# Shaping a minibinder against a DUF2203 protein

The target is a DUF2203 domain-containing protein from an unclassified member of Candidatus Omnitrophota, and the sequence may cover only one domain of it. The site is a mostly helical surface, mixing hydrophobic and charged side chains, with strands and loops alongside. The binder has 93 residues. All structures and binding outcomes here are computed predictions, not measurements.

Target: MTRKKRRIFTLQEADALLPELEKRLKLLRTKKEAYSRTHDLLFMHELVCTAERTNGVLEEKDDLEDGIHALEGAIEDLAKDVETIFAMGCLLRNIEKGRVEFFGKHEGREVYFSWQLGEPHISHYRPFEGKVHERVPLSGKPATKSQK

Starting design: MSLEEIFELLEENEDEYNEKFVKRLKEQFDDPEMKEKLEKKIKKNPSAFADMISVFKNPNASKTRKRRALLFLRWFALFFPYDEDEDEDEEEE

Folding the sequences together gives this model.
């Protein structure tokens, strides 16, 4: 069921977005990693505090409250960053790899143009009904050796 | 634990952020592939989700502890669709 597609990209339109996407995806990945590390530390801290209360030992943790407040602000910022990427019209597929897709047409067929951080331009697509991880080269083959 | 139990718990602990995340989560699960992926992740980590939910069911849990549990749900709901691919599920064979 595909009736909710809002924007159809040409390859040129999608390529034009890559410099901004590169900056945003790198920052998003860095901010997500920083959030996850801080969250894991606070989660471990709370488990220790819970065990102490169970054993009749209580401790007030002002830095725990400050840490939670900071994370509440950070998750909102992350949500806005994700929404900004969606507003550019692309589909965010994998944050760690920095993979995005753009709905478009290739050789008369609907496809998802696929790009990942580290690639200089869009050189792959996913067939419209292909599996989420599938990436097919746009050109398919290099030039033949007879043109050497 | 089921996806409907998680939705019910999130709705019972409503605030402005919770309402936004519940709406986003429901929209993501209109896609059957996403629904199956989420349920698979919950089944792989049942104790982590059970521990988080027990905080909301504990009348003695502080507001601070409930806020932290909501951060886990919000973080999960925000990043779950963009997390690791299914490819890692094929390594154990």
């Amino acid at each position: 069921m595909t009736r909710k597609k809002r924007r159809i990209f040409t390859l040129q339109e999608a390529d034009a977005l890559l410099p901004e996407l590169e900056k945003r995806l790198k920052l998003l990945r860095t901010k997500k990693e920083a959030y996850s590390r801080t969250h894991d530390l606070l989660f471990m801290h709370e488990l220790v505090c819970t065990a102490e209360r169970t054993n009749g030992v209580l401790e007030e943790k002002d830095d725990l409250e400050d840490g939670i407040h900071a994370l509440e602000g950070a998750i909102e910022d992350l949500a806005k960053d994700v929404e900004t990427i969606f507003a550019m019209g692309c589909l965010l597929r994998n944050i760690e790899k920095g993979r995005v897709e753009f709905f478009g047409k290739h050789e008369g067929r609907e496809v998802y143009f696929s790009w990942q951080l580290g690639e200089p331009h869009i050189s792959h697509y996913r067939p419209f009904e292909g599996k989420v991880h599938e990436r097919v080269p746009l050109s398919g083959k290099p030039a033949t050796k007879s043109q050497k | 634990m089921s996806l409907e139990e998680i939705f019910e718990l999130l709705e019972e602990n409503e605030d402005e952020y919770n309402e936004k995340f519940v709406k986003r989560l429901k929209e993501q699960f209109d896609d059957p592939e996403m629904k199956e992926k989420l349920e698979k992740k919950i089944k792989k980590n049942p104790s982590a989700f059970a521990d988080m939910i027990s905080v909301f069911k504990n009348p003695n849990a502080s507001k601070t502890r409930k806020r932290r549990a909501l951060l886990f749900l919000r973080w999960f709901a925000l990043f779950f669709p963009y997390d690791e691919d299914e490819d890692e599920d094929e390594e154990e064979e």

Each design is made from the best design so far and compared with it. Mutated residues always belong to the binder, and the partners they touch belong to the target.

## The binder's fifth helix

What happens with valine in place of Thr64, leucine in place of Arg65, histidine in place of Leu78 and valine in place of Phe79? Thr64 touches the target's Ile68, and Arg65 pairs with Glu46. The other two cover a hydrophobic patch spanning the target's Ile75, Leu78, Ala79, Val82 and Ile95.

Predicted binding is far weaker, with no reliable placement of the binder. A more polar residue and a smaller one may cover the patch poorly, though no mutation can be singled out.

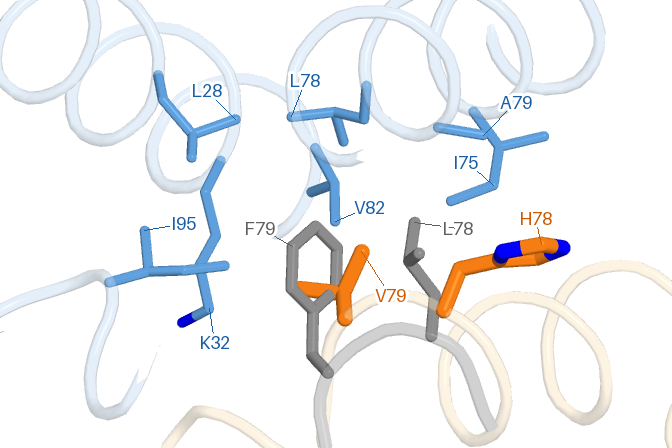
Valine at 79 and histidine at 78 near the target's Ile75, Leu78 and Ile95, with old side chains gray, new ones orange and target residues blue. The close-ups each come from a single predicted structure, whose polar contacts are dashed; some don't hold up in repeat predictions, and the text doesn't count them.

How about glutamate in place of Tyr17, asparagine in place of Arg67, tyrosine in place of Leu78 and isoleucine in place of Pro81? Tyr17 has no lasting partner, Arg67 pairs with Glu65 and Glu72, Leu78 sits on the patch, and Pro81 grazes Arg93.

This design ranks far worse and finds no dependable pose. Crowding by tyrosine is one possible cause among several.

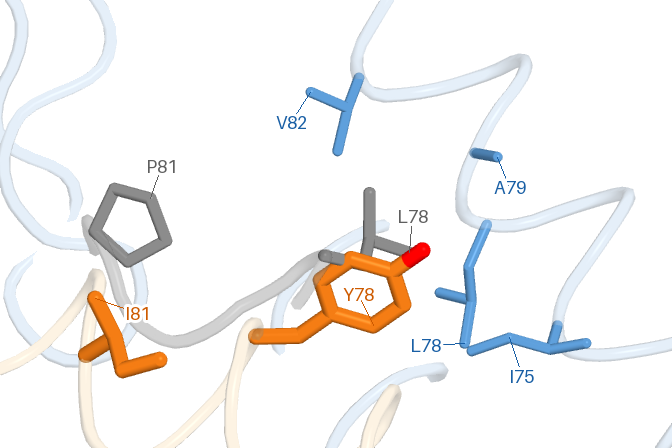
Tyrosine at 78 and isoleucine at 81, overlaid on the earlier pose, with the target's Ile75, Leu78 and Val82.

What follows from tyrosine in place of Phe7, glutamine in place of Arg65, lysine in place of Arg74 and arginine in place of Trp75? Phe7 makes no regular contact, Arg65 pairs with Glu46, Arg74 touches Ile75, and Trp75 lies against Lys32, Tyr35 and Ile75.

Predicted binding is essentially unchanged. The binder shifts and Gln65 lets go of Glu46, while Arg75 rests against Tyr35, hydrogen-bonds to His39 and pairs with Asp40. Gains and losses may cancel.

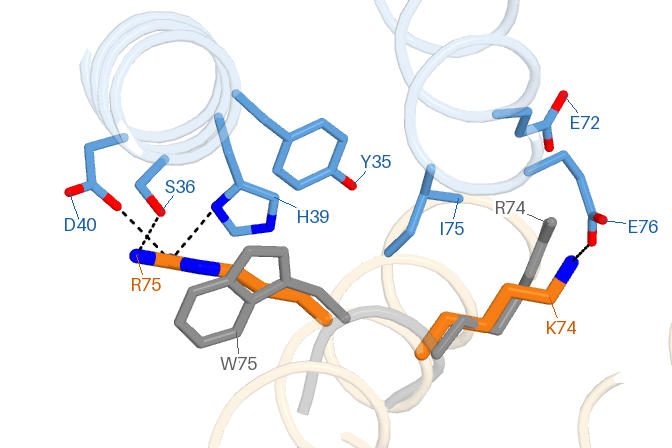
Arginine at 75 and lysine at 74 with the target's Tyr35, His39, Asp40 and Ile75.

What do lysine in place of Arg74 and threonine in place of Asp87 do? Arg74 leans on Ile75, and Asp87 has no steady partner.

The design ranks about the same. Lysine keeps the contact, probably because either residue offers a long hydrocarbon stem, and Thr87 stays free.

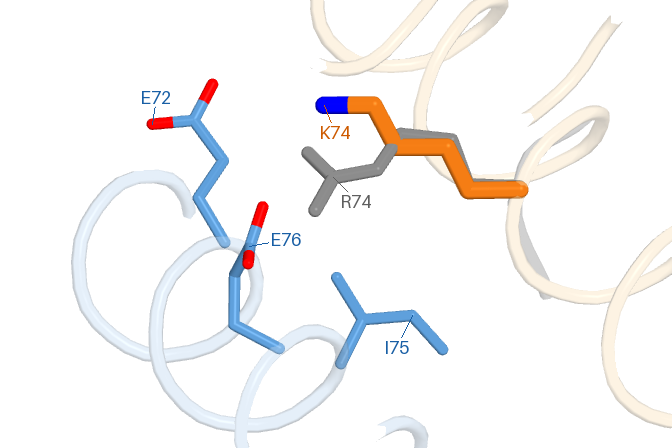
Lysine at 74 beside the target's Glu72, Ile75 and Glu76.

And aspartate in place of Glu33, with lysine in place of Arg67? Glu33 has no regular partner, while Arg67 touches Ile68 and forms salt bridges with Glu65 and Glu72.

Predicted binding holds about level. Asp33 brushes the loop around Lys131, and Lys67 keeps Ile68 but loses both bridges, suggesting that these add little here.

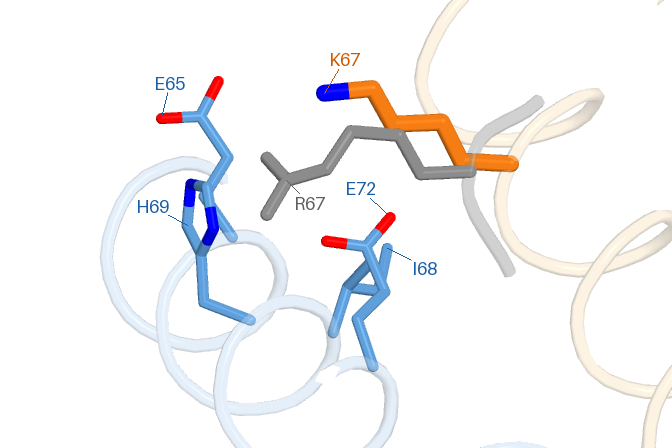
Lysine at 67 with the target's Glu65, Ile68 and Glu72.

What comes of serine in place of Thr64, lysine in place of Arg67, and phenylalanine in place of both Arg68 and Leu78? The first two touch the target's Ile68, with Arg67 also bridging Glu65 and Glu72. Arg68 meets Phe43 and Glu46, and Leu78 covers the patch.

Predicted binding is reduced. Phe68 reaches His39, Leu42, Phe43 and Ile68 but cannot pair with Glu46, Ser64 is left with glancing contacts, and Phe78 loses Ile75. The added hydrophobic contacts apparently fail to offset the losses.

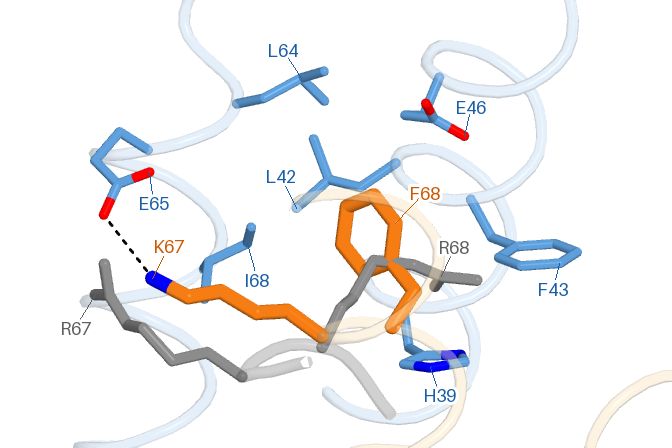
Phenylalanine at 68 and lysine at 67 near the target's His39, Phe43, Glu46 and Glu65.

How does arginine fare in place of both Trp75 and Phe79? The tryptophan touches Lys32, Tyr35 and Ile75, and the phenylalanine touches the target's Lys32, Leu78 and Ile95.

Predicted binding is stronger, making this the best design so far. Arg75 keeps Tyr35 and Ile75, and a shift brings the binder's Asn18 and Phe21 onto Glu72. Yet Arg79 sits near the like-charged Lys32, and the binder's Tyr82 loses its backbone hydrogen bond to Ile95. The gain may come from the overall repositioning.

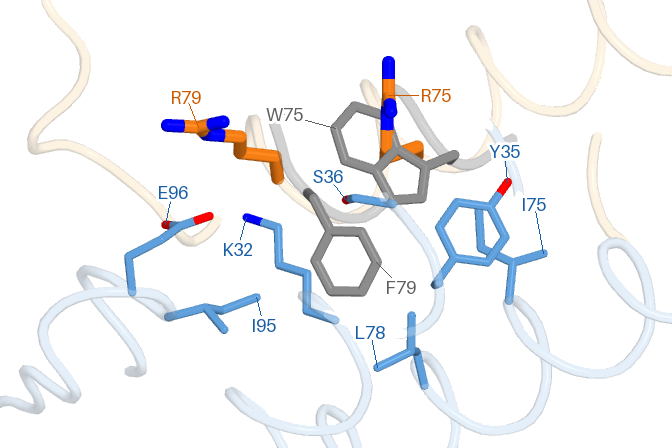
Arginines at 75 and 79 with the target's Lys32, Tyr35, Ile75 and Ile95.

## The flanks and the acidic tail

With both arginines carried forward, what is the effect of histidine in place of Asn18 and tyrosine in place of Met34? Asn18 hydrogen-bonds to Glu72, while Met34 has no steady partner.

The design ranks far worse, and its position on the target is uncertain. Disturbing the Glu72 bond is a plausible but unproven cause.

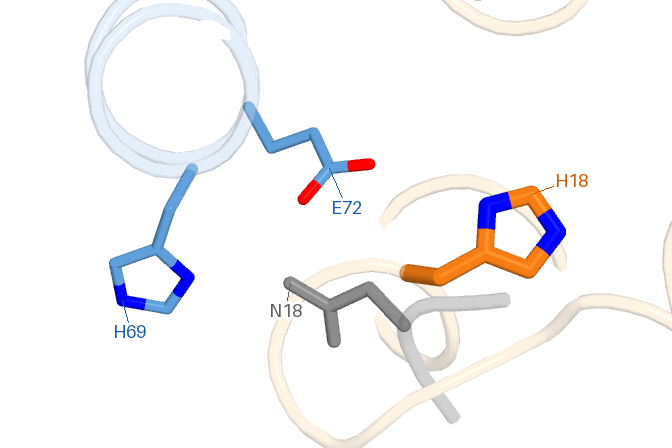
Histidine at 18, overlaid on the earlier pose, near the target's His69 and Glu72.

What about glutamate in place of Asp30 and methionine in place of Arg68? Asp30 is free, whereas Arg68 touches His39, Phe43 and Ile68 and pairs with Glu46.

Predicted binding is weaker. Glu30 remains free, and Met68 lies against His39, Leu42 and Phe43. The salt bridge goes, and the binder's Leu71 leaves Ile68 as the pose shifts, but either mutation could be responsible.

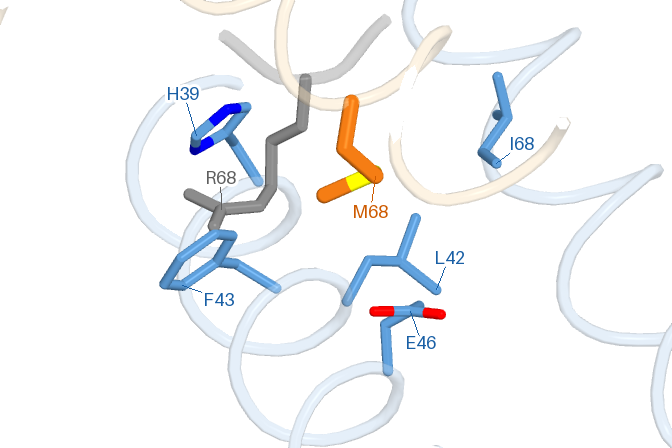
Methionine at 68 among the target's His39, Leu42, Phe43 and Glu46.

How does the binder respond to alanine in place of Asp89 and aspartate in place of Glu90? Both tail residues graze His133, and Asp89 also brushes Val132.

Predicted binding falls sharply. Ala89 still skims His133 and Asp90 loses it, while a few distant contacts loosen, including the binder's Asn18 against Glu72. Such small changes do not explain the size of the drop.

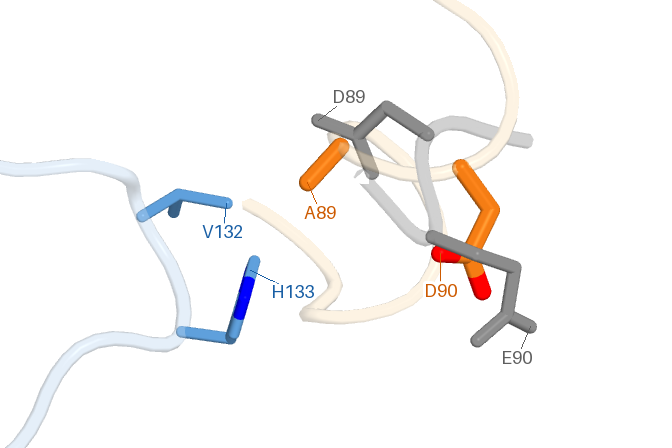
Alanine at 89 and aspartate at 90 with the target's Val132 and His133.

What happens with tyrosine in place of both Glu84 and Asp85? Glu84 rests on Arg93 and Val132, and Asp85 just reaches Arg93.

The design ranks far worse, without a trustworthy pose. Removing two negative charges beside the target's Arg93 may weaken electrostatic attraction.

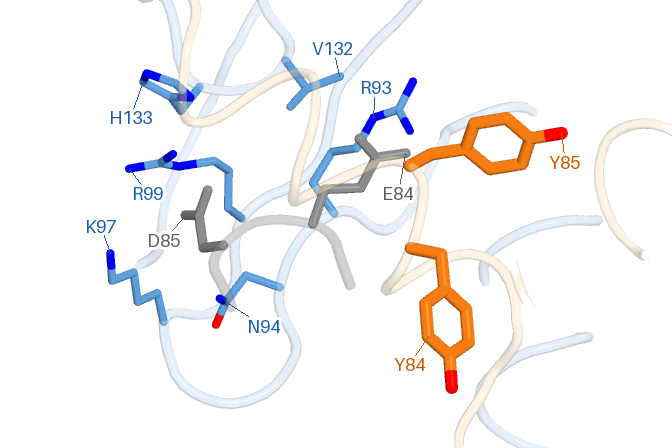
Tyrosines at 84 and 85, overlaid on the earlier pose, near the target's Arg93, Lys97 and Val132.

What of isoleucine in place of Arg75 and lysine in place of Glu84? Arg75 touches Tyr35 and Ile75, and Glu84 touches Arg93 and Val132.

Predicted binding is much weaker, and no clear docking emerges. Isoleucine lacks the reach of arginine or tryptophan, and lysine could be repelled by Arg93. Either might matter.

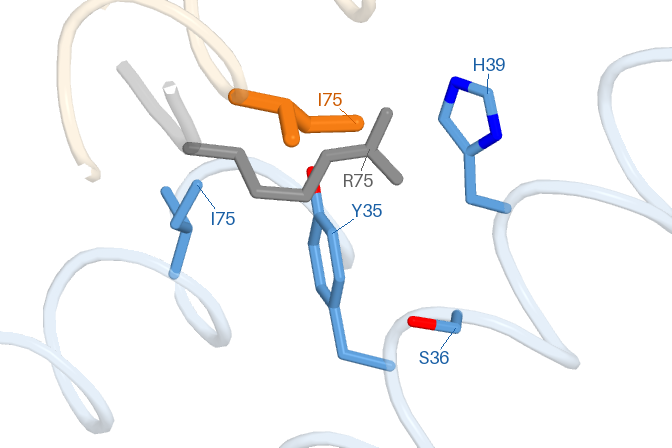
Isoleucine at 75, overlaid on the earlier pose, with the target's Tyr35, His39 and Ile75.

How do phenylalanine in place of Tyr82 and tryptophan in place of Glu92 work out? Tyr82 lies against the target's Val82, Phe86 and Leu92, and Glu92 against His133.

This ranks far worse, leaving the pose in doubt. The binder gives up a hydroxyl and a tail charge together, so their effects cannot be separated.

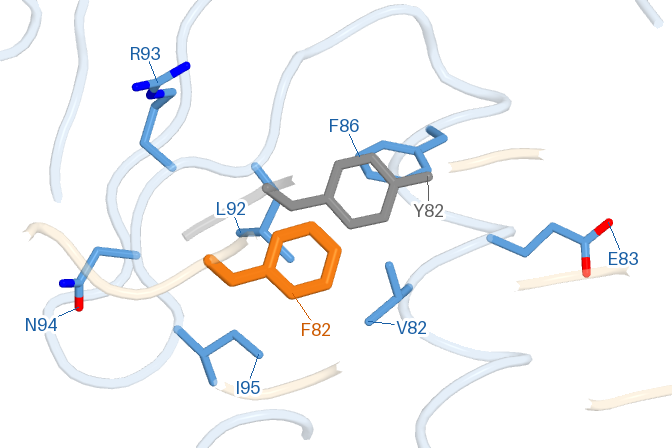
Phenylalanine at 82 beside the target's Val82, Phe86 and Leu92.

## Across the helical face

What results from histidine in place of Glu27, tyrosine in place of Met34, arginine in place of Ser62 and phenylalanine in place of Arg79? The first two have no steady partners, Ser62 grazes Glu46, and Arg79 is near Lys32.

Predicted binding is greatly improved, and all four mutations enter the best design so far. Phe79 regains the target's Lys32, Leu78 and Ile95, and His27 meets Phe86 and Ala87. Tyr34 and Arg62 make no lasting contact. The binder shifts, bringing its Phe21 and Arg24 onto Ala79. Restored hydrophobic packing and relief of repulsion probably help, though no mutation is isolated.

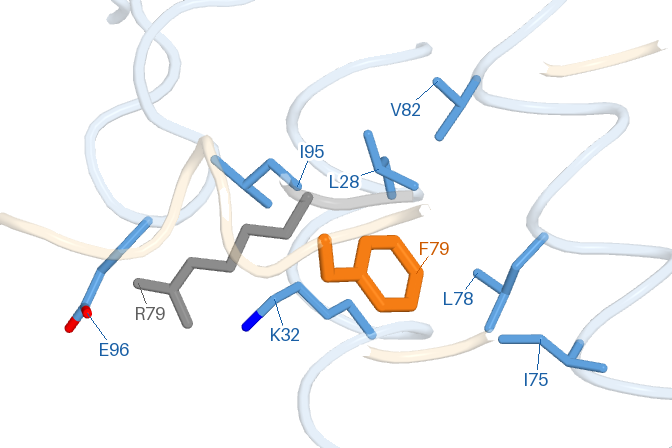
Phenylalanine at 79 with the target's Lys32, Leu78 and Ile95.

What about lysine in place of His27, serine in place of Asn58, lysine in place of Pro81 and phenylalanine in place of Tyr82? His27 touches Phe86 and Ala87, Asn58 is free, and Pro81 grazes Arg93. Tyr82 lies along Phe86, Leu92, Arg93 and Ile95, with a backbone hydrogen bond to the last.

Predicted binding is far weaker. Lys27 loses its partners, and the binder shifts off some of its Ala79 contacts. Phe82 still packs but lacks the backbone bond. That bond does not use tyrosine's hydroxyl, so its loss probably reflects altered positioning.

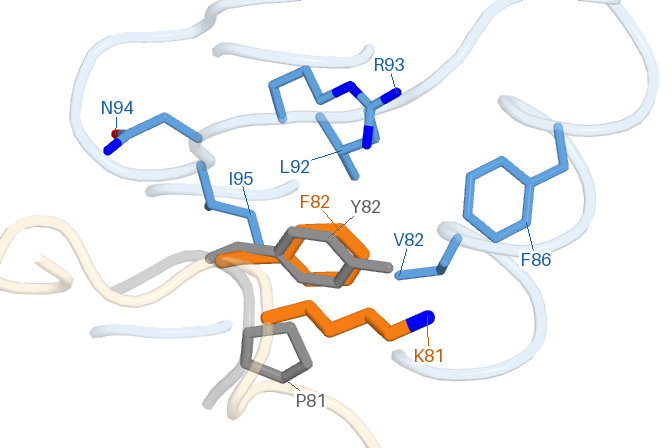
Phenylalanine at 82 and lysine at 81 near the target's Phe86, Arg93 and Ile95.

In this setting, what do glutamate in place of Asp30 and methionine in place of Arg68 do? Asp30 now brushes Lys4, Lys5 and Arg6, and Arg68 touches only the target's Ile68.

The design ranks far worse. Met68 adds His39, Leu42, Phe43 and Glu46, but Glu30 has no steady partner and the binder's Phe21 and Arg24 slip off Ala79. The shift may cost more than methionine gains.

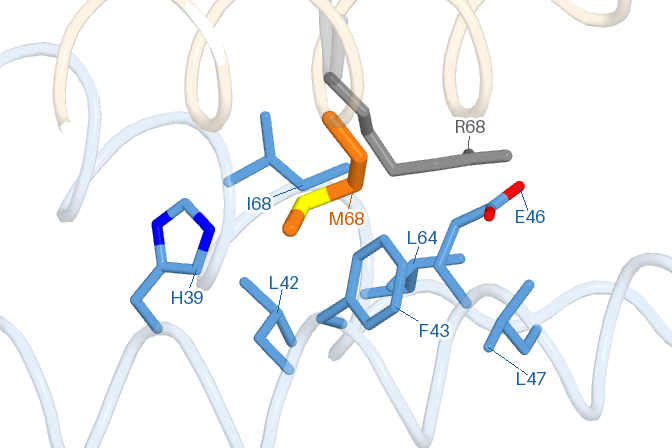
Methionine at 68 with the target's Leu42, Phe43, Glu46 and Ile68.

And methionine in place of Arg68 together with glutamine in place of Glu93? Again Arg68 touches only Ile68, while the binder's Glu93 is free.

Predicted binding is improved, giving a new best design so far. Met68 makes the same five contacts, this time without the shift, and Gln93 stays free. The binder's Arg62 also settles against Thr50 and Arg53. Flexible, hydrophobic methionine seems to suit this spot, which casts suspicion on Glu30 in the earlier pairings, though Gln93 could contribute.

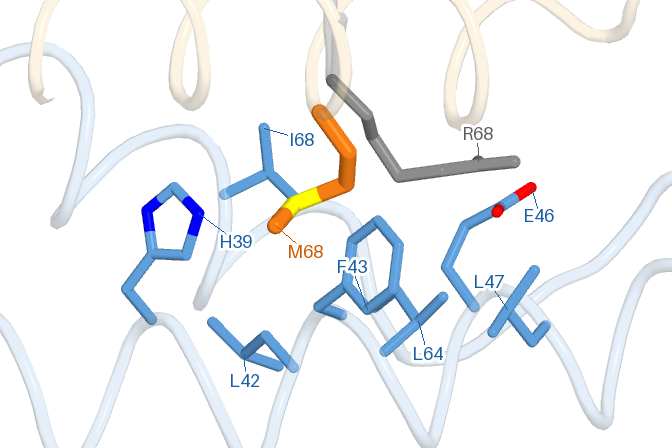
Methionine at 68 amid the target's His39, Leu42, Phe43 and Ile68.

What follows from histidine in place of Asn18 and aspartate in place of Glu84? Asn18 now only skims Glu72, Ile75 and Glu76, and Glu84 sits near the like-charged Glu96.

Predicted binding is greatly reduced. Asp84 gains a hydrogen bond to Asn94 and a salt bridge with Lys97, but His18 makes no steady contact. The binder's Tyr17 loses His69, and its Arg24 loses a bridge to Glu76. Both designs with His18 fare poorly, hinting that it unsettles this flank.

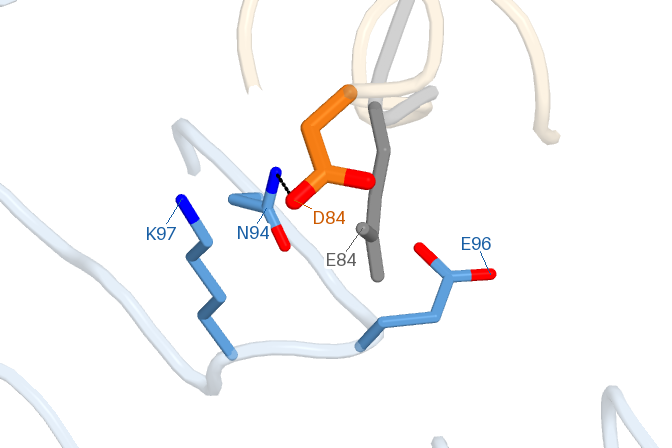
Aspartate at 84 with the target's Asn94, Glu96 and Lys97.

## The whole interface

The best design overall carries His27, Tyr34, Arg62, Met68, Arg75 and Gln93, with the original Phe79 restored. Its predicted binding is far stronger than that of the starting design, and its interface is modelled with confidence.

Final design: MSLEEIFELLEENEDEYNEKFVKRLKHQFDDPEYKEKLEKKIKKNPSAFADMISVFKNPNARKTRKRMALLFLRRFALFFPYDEDEDEDEEEQ

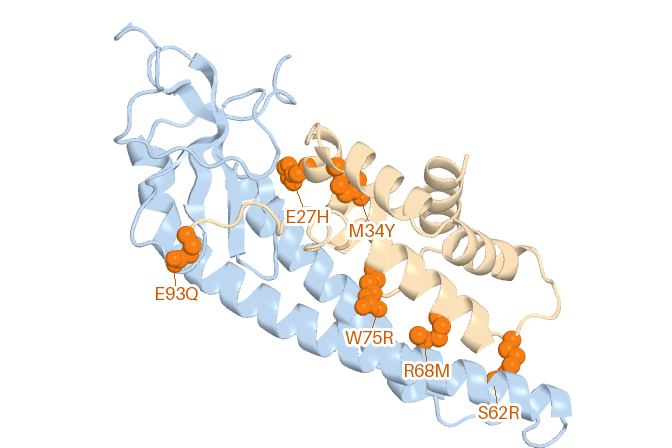
The final complex, with the target pale blue, the binder pale orange and side chains that differ from the start as orange spheres.

The predictions favor a hydrophobic stripe along the binder's fifth helix. Met68 covers the target's Leu42, Phe43 and Ile68, while the binder's Leu71, Leu78 and Phe79 continue across the target's Leu71, Leu78, Val82 and Ile95. Just beyond, Tyr82 lies on Phe86 and Leu92 and bonds to the backbone of Ile95.

Around this stripe, the models favor long, polar side chains. The binder's Arg75 reaches over Tyr35 to Asp40, and its Arg62, Thr64 and Arg65 engage Glu46. From the second helix, Arg24 pairs with Glu76 and Glu83, and His27 rests on Phe86. Lysine appears tolerable at binder positions 67 and 74.

The predictions argue against replacing the binder's Leu78, Tyr82 or Glu84, against His18 or Glu30, and against stripping charge from the tail between positions 84 and 92. These cautions all come from combined mutations, and each change is best judged by its predicted effect on the whole pose.